Designing a minibinder against a Brevibacillus GIY-YIG protein

The target is a GIY-YIG domain-containing protein from Brevibacillus, possibly one domain of it. The site spans strands, helices and loops, and the binder is a helical protein of 93 residues.

Target sequence: MKNCRRSISEDAIPSHKSHFVYILVCRDESLYTGYTTELARRLRAHNEGKGAKYTRGRGPVELLYWEEGEDRSWGLKREEAIKRLTRRQKEELIGGVPCE

Starting binder: SEEDRELVRRLAREYAEEFRGYVSGRNPSPRILFFLMLRALGIAAEELRREGISREIIRAVLRALIEDFLRRNPGVYERYGDRLYEHLRRLVQ

The two are predicted to dock like this:
Amino acid sequence: MKNCRRSISEDAIPSHKSHFVYILVCRDESLYTGYTTELARRLRAHNEGKGAKYTRGRGPVELLYWEEGEDRSWGLKREEAIKRLTRRQKEELIGGVPCE
Amino acid sequence: SEEDRELVRRLAREYAEEFRGYVSGRNPSPRILFFLMLRALGIAAEELRREGISREIIRAVLRALIEDFLRRNPGVYERYGDRLYEHLRRLVQ
């Protein structure tokens, strides 16, 4: 089951361990797509400069979108699929336009 | 109808106030504001659909929200205004 929660408050970001794919925007306005099992912890790492090499020095970040799935295989495939989207397609995903 | 117009104005004001509260103190760039408004539109559309609000009223509410947002953010309007209206069209067929 896909769970597209777009809340941005710390209280609304899931703290449980699961399989999450997410999109965030960096201070330099670039979009970053990632996969993690601990979304809240990963976001703190990005903002503390300990996240992915690509986001280092580009904080603070804003979480724009996330999905929860059932396992790692789903997460890796979904992450790859989202990375392949055009910028406009990512904007549609972030803004709730149904795919296709 | 006049009741519909009053509903639209009230809902749009409530969403606009919520959005302004979220961005207060953050001072995001125009592009980040654009992304946050895209997200806000999607959340609002889903909430209003769940409440049973008609597509026509949802569209009017979100259009009014965009108009208020762009009036307050002219730097966003110049570059992203058309893209927000196009997004609305796709979001609420």

All structures and outcomes here are computed, and none has been checked by experiment. Each variant is made from, and compared with, the parent sequence, meaning the best design so far.

1. Q: Binder Glu47, in helix 2, has no lasting target contact. With E47D, does the binder become less sticky? A: No, it is predicted to be stickier, and this becomes the parent sequence. Asp47 makes no steady contact either, and small packing shifts elsewhere do not clearly explain the gain.

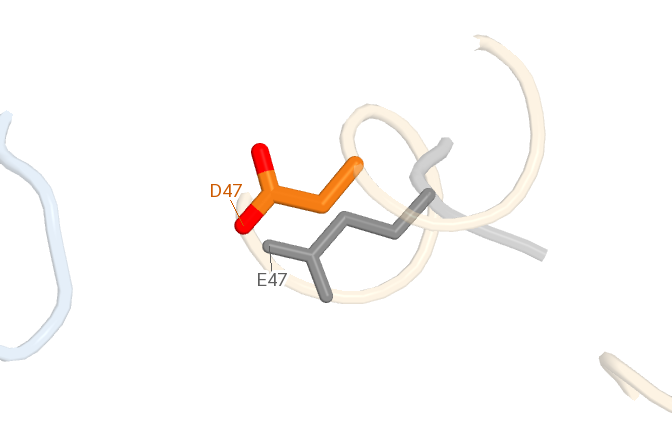
E47D, with no target residue near enough to draw; close-ups show old side chains in gray, new ones in orange and target residues in blue. Dashes in these pictures mark polar contacts in a single prediction; the text goes by what most predictions agree on, which may be fewer bonds.

2. Q: In binder helix 2, Ile32 rests against target Val25, Arg27 and Glu29, and Ile43 against target Arg6 and Ile8. Is I32T/I43V a stronger binder or a weaker one? A: Weaker, by prediction. Thr32 only grazes the target, while Val43 meets target Arg6 and Ser7. Both smaller side chains may fit less snugly, but their effects cannot be separated.

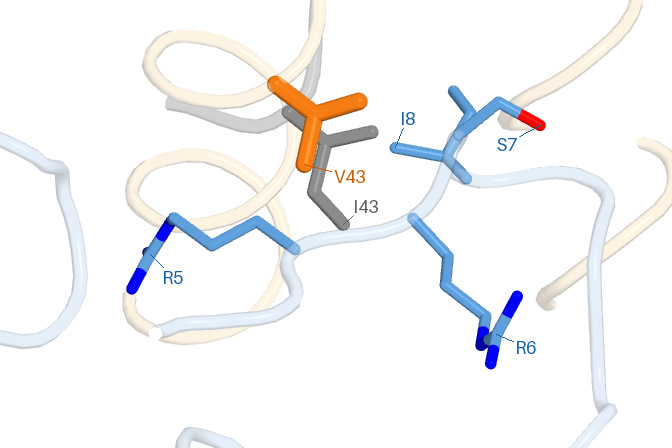
I43V beside target Arg5, Arg6, Ser7 and Ile8.

3. Q: Binder Glu18, in helix 1, lies against target Ile8. How does E18D/I32V, which shortens both it and Ile32, affect recognition? A: Predicted recognition suffers greatly. Asp18 has no steady partner, Val32 moves to target Glu62, and binder Tyr22 loses its hydrogen bond to that glutamate. Either change could be responsible.

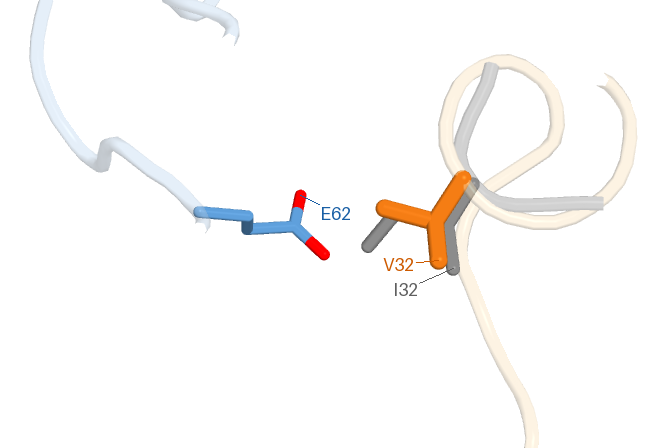
I32V near target Glu62, with the old binder overlaid on the new pose.

4. Q: I32Y puts an aromatic ring in place of the isoleucine beside target Val25, Arg27 and Glu29. Does the binder lose stickiness? A: Yes, it is modelled as far less sticky. The pose shifts, Tyr32 settles against target Glu62 and Leu64, and binder Tyr22 and Arg26 lose their bonds to target Glu62. The ring probably fits the original spot poorly.

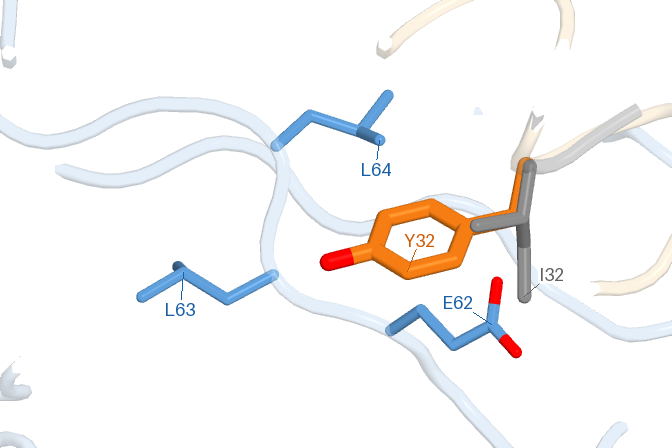
I32Y near target Glu62, Leu63 and Leu64, with the old binder overlaid on the new pose.

5. Q: Binder Glu18 touches target Ile8, and binder Leu38, in helix 2, leans on target Glu91. Which describes E18P/L38Y, stronger or weaker? A: Far weaker in the prediction, with no reliable bound arrangement. Proline may disrupt helix 1, tyrosine may crowd the interface, or both.

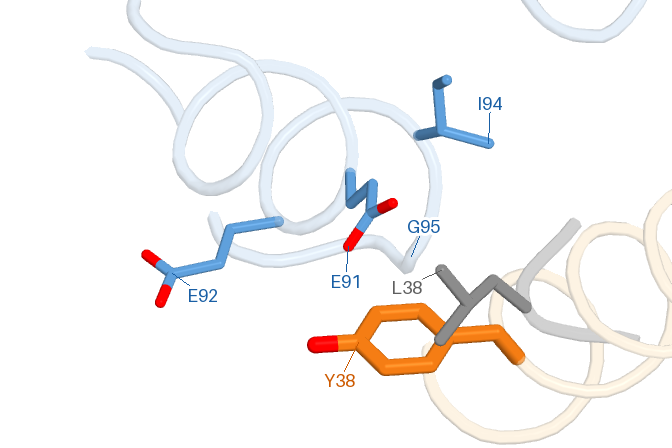
L38Y with target Glu91, Glu92, Ile94 and Gly95.

6. Q: Binder Arg39, in helix 2, hydrogen-bonds to the backbone of target Leu63 and lies along target Leu64. What does R39M do to recognition? A: Computed recognition falls sharply, and the binder's placement becomes uncertain. Methionine keeps a long, flexible side chain but cannot donate that hydrogen bond, so arginine's charged tip likely matters.

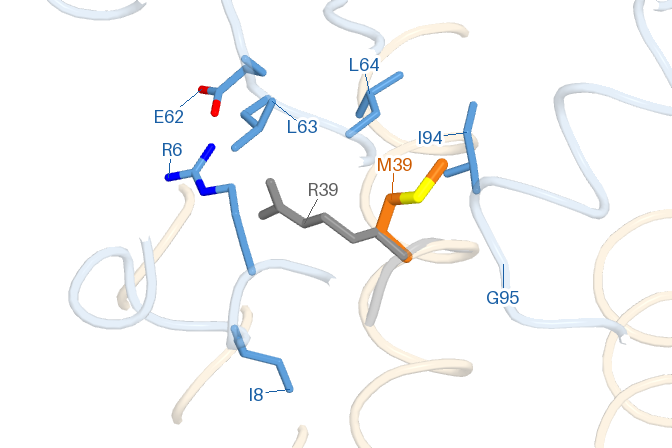
R39M overlaid on the parent's pose, near target Ile8, Glu62, Leu63 and Leu64.

7. Q: L38F changes only the binder leucine resting on target Glu91. Is this variant less sticky? A: Yes, it is predicted to be much less so, and no convincing complex forms. Phenylalanine is also hydrophobic, which suggests that its size or shape is the problem.

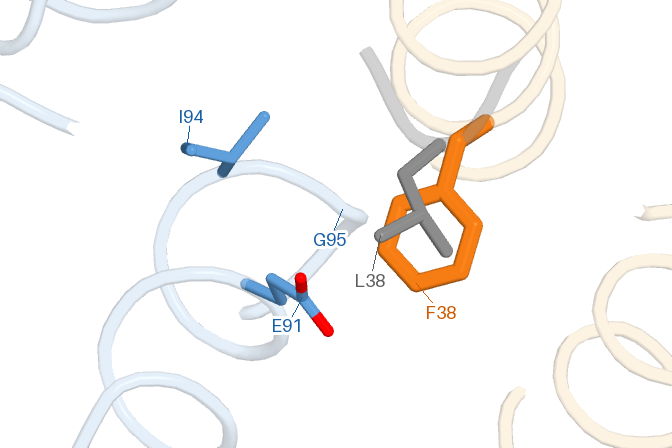
L38F with target Glu91, Ile94 and Gly95.

8. Q: In binder helix 1, Glu18 touches target Ile8, while Tyr22 touches target Ser9 and hydrogen-bonds to target Glu62. Does E18Y/Y22R bind more strongly or more weakly? A: Far more weakly, as modelled. Tyr18 merely brushes target Ile8 and Ser9, as Arg22 does target Asp11, and binder Arg39 loses its hold on target Leu63 and Leu64. The lost hydrogen bonds probably hurt, though neither change is isolated.

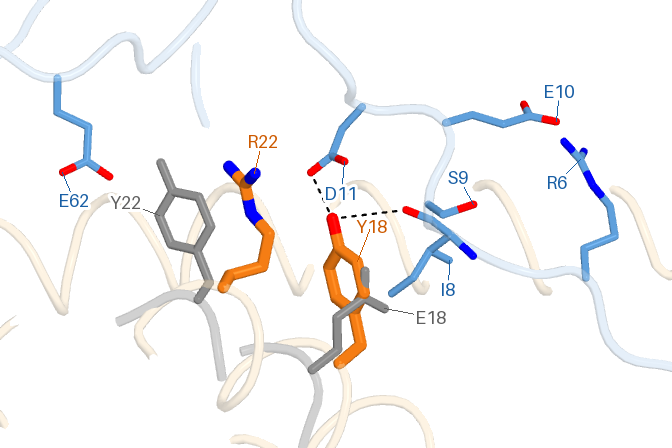
E18Y/Y22R with target Ile8, Ser9, Asp11 and Glu62.

9. Q: Binder Arg31, in helix 2, contacts target Glu29 and sits near the similarly charged target Arg87. How does recognition respond to R31H? A: It is predicted to suffer. His31 touches target Val25 and bonds to the backbone of target Glu29, but binder Ser29 and Tyr22 lose hydrogen bonds to target Glu29 and Glu62, respectively. These losses may outweigh any relief from repulsion.

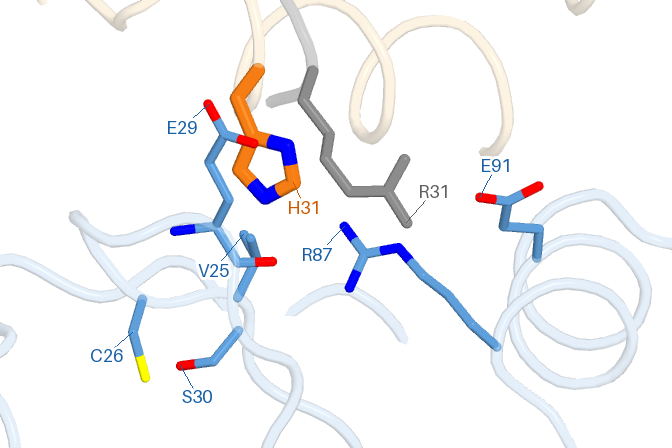
R31H with target Val25, Glu29, Arg87 and Glu91.

10. Q: Binder Tyr22 bonds to target Glu62, while binder His87, in helix 4, bonds to the backbone of target Gly95 and touches target Val97. Does Y22N/H87T reduce stickiness? A: Yes, predicted stickiness drops steeply, leaving no trustworthy pose. The shorter replacements may be unable to reach those partners.

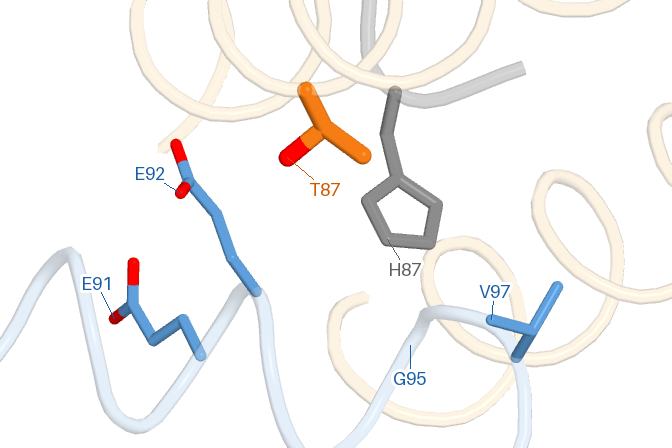
H87T with target Glu91, Glu92, Gly95 and Val97.

11. Q: L38D puts an acid where binder Leu38 meets target Glu91. Is the result stronger or weaker? A: Binding is expected to be far weaker, with no dependable docking. Aspartate likely both removes nonpolar packing and repels the glutamate.

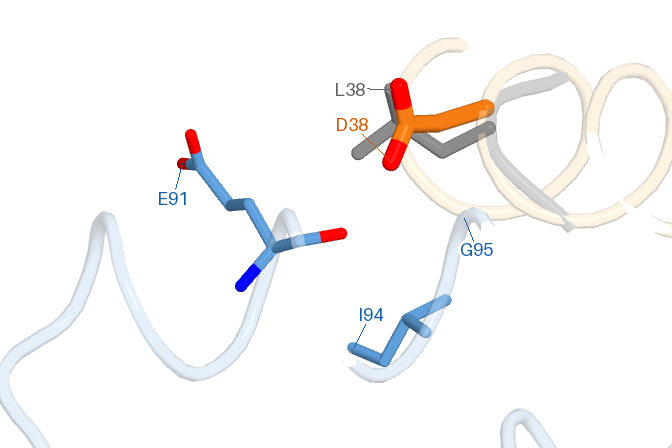
L38D overlaid on the parent's pose, near target Glu91, Ile94 and Gly95.

12. Q: Binder Phe34, in helix 2, also lies against target Glu91. What is the effect of F34E on recognition? A: Modelled recognition suffers badly, and the binder finds no clear position. Trading a broad ring for a negative charge beside a glutamate is a plausible cause.

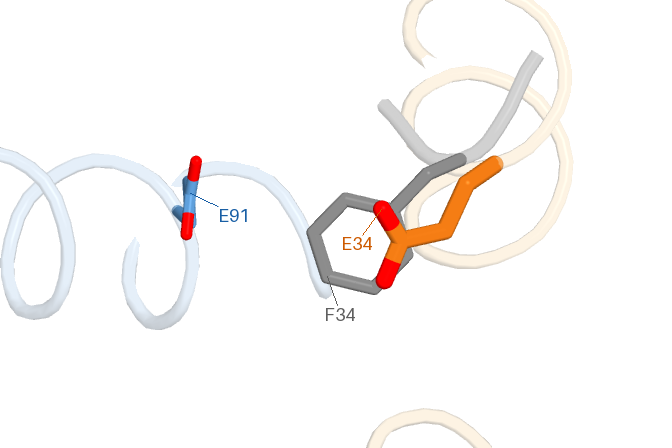
F34E beside target Glu91.

13. Q: Binder Glu18 contacts target Ile8, while binder Leu36, in helix 2, skims target Glu62 and Leu64. Is E18F/L36M less sticky? A: Yes, far less by prediction. The complex is too uncertain for contacts to explain the loss, and either change could cause it.

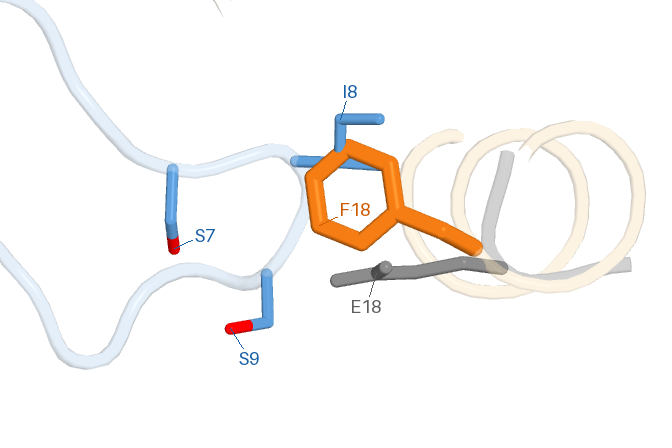
E18F overlaid on the parent's pose, near target Ser7, Ile8 and Ser9.

14. Q: L38K replaces the binder leucine next to target Glu91 with a positive charge. Does binding strengthen or weaken? A: It is computed to weaken greatly, without a credible pose. Since both charges and an aromatic ring fare poorly, this spot seems to need leucine's compact, nonpolar shape.

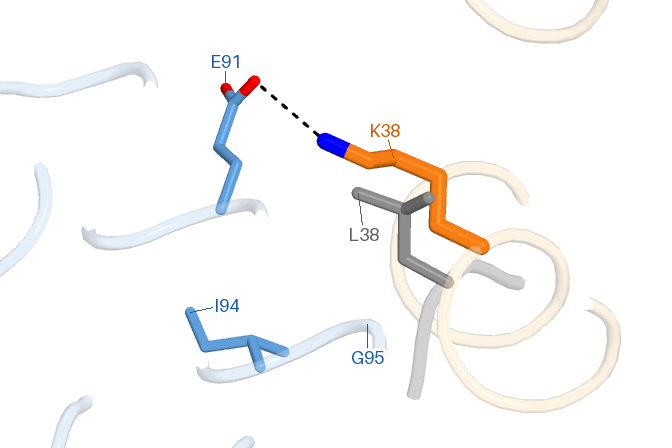
L38K with target Glu91, Ile94 and Gly95.

15. Q: Binder Phe35, in helix 2, covers target Val25, Leu31 and Leu64. How does F35L affect recognition? A: Predicted recognition improves, and F35L joins E47D in the parent sequence. Leu35 meets target Val25, Leu64 and Glu91, and binder His87 gains contact with target Glu92. A smaller hydrophobic side chain may let the helices seat better.

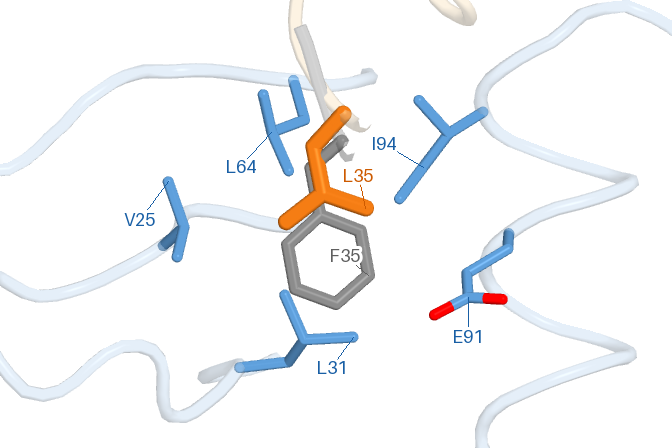
F35L with target Val25, Leu31, Leu64, Glu91 and Ile94.

16. Q: Binder His87 now touches target Glu92, Gly95 and Val97, keeping its backbone hydrogen bond. Does H87S cost stickiness? A: Yes, a great deal in the model. Ser87 holds no steady contact, binder Arg90 loses its salt bridge to target Glu92, and binder Leu91 leaves target Val97. Serine appears too short to anchor helix 4.

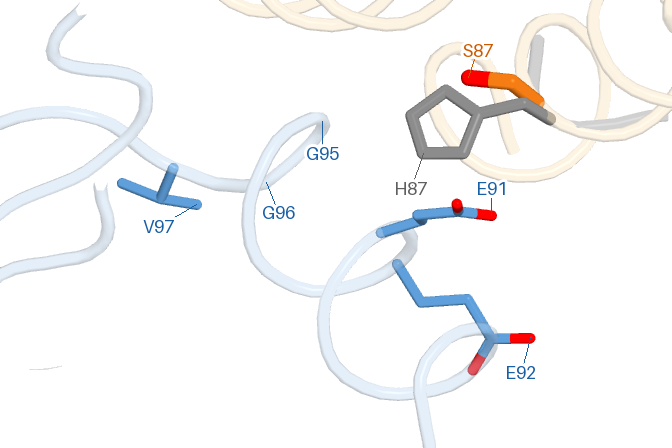
H87S with target Glu92, Gly95 and Val97.

17. Q: In binder helix 2, Glu46 has no lasting partner, while Asp47, in the current parent sequence, touches target Arg6 and bonds to its backbone. Is E46R/D47N stronger or weaker? A: Stronger, by prediction, and both changes are kept. Arg46 forms a salt bridge with target Asp11, Asn47 only grazes target Arg6 and Ser7, and nearby binder residues gain packing against target Ile8 and Glu10. A more positive surface probably suits this acidic loop, though neither change can be credited alone.

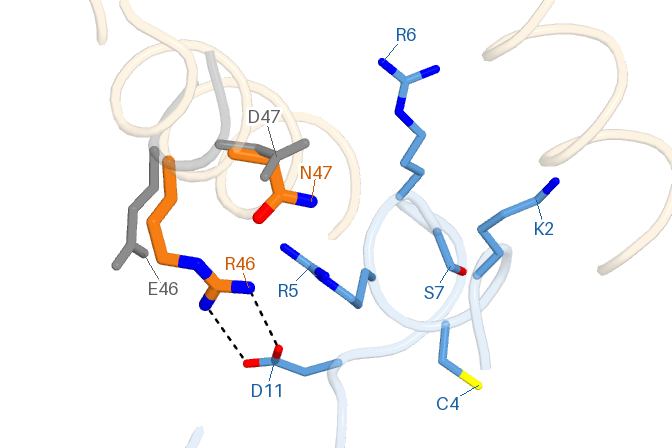
E46R/D47N with target Arg6, Ser7 and Asp11.

The best design overall carries F35L/E46R/E47N relative to the start and is predicted to bind far better than the starting binder.

Final binder: SEEDRELVRRLAREYAEEFRGYVSGRNPSPRILFLLMLRALGIAARNLRREGISREIIRAVLRALIEDFLRRNPGVYERYGDRLYEHLRRLVQ

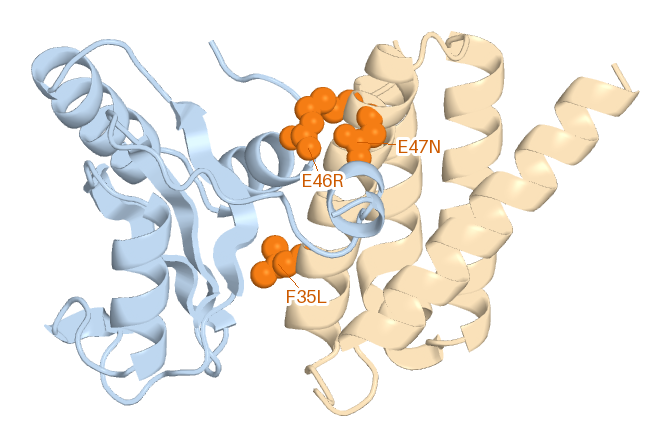
The final complex, with the target pale blue, the binder pale orange and side chains that differ from the start as orange spheres.

The predictions favor a closely fitted hydrophobic face on binder helix 2: isoleucine at 32, phenylalanine at 34, and leucines at 35 and 38. These meet target Val25, Glu29, Leu64 and Glu91, a reminder that glutamates offer packing surface as well as charge.

Around that face, they favor side chains long enough to make polar bonds. Binder Tyr22 and Arg26 reach target Glu62, binder Arg39 reaches the backbone of target Leu63, and binder His87 reaches that of target Gly95. Binder Glu18 and Arg46 engage the target loop from Ser7 to Asp11, although neither position is tested alone. The modelled results argue against aromatic rings at binder positions 32 and 38, either charge at 38, an acid at 34, histidine at 31, and replacements at 39 or 87 that give up the backbone hydrogen bonds.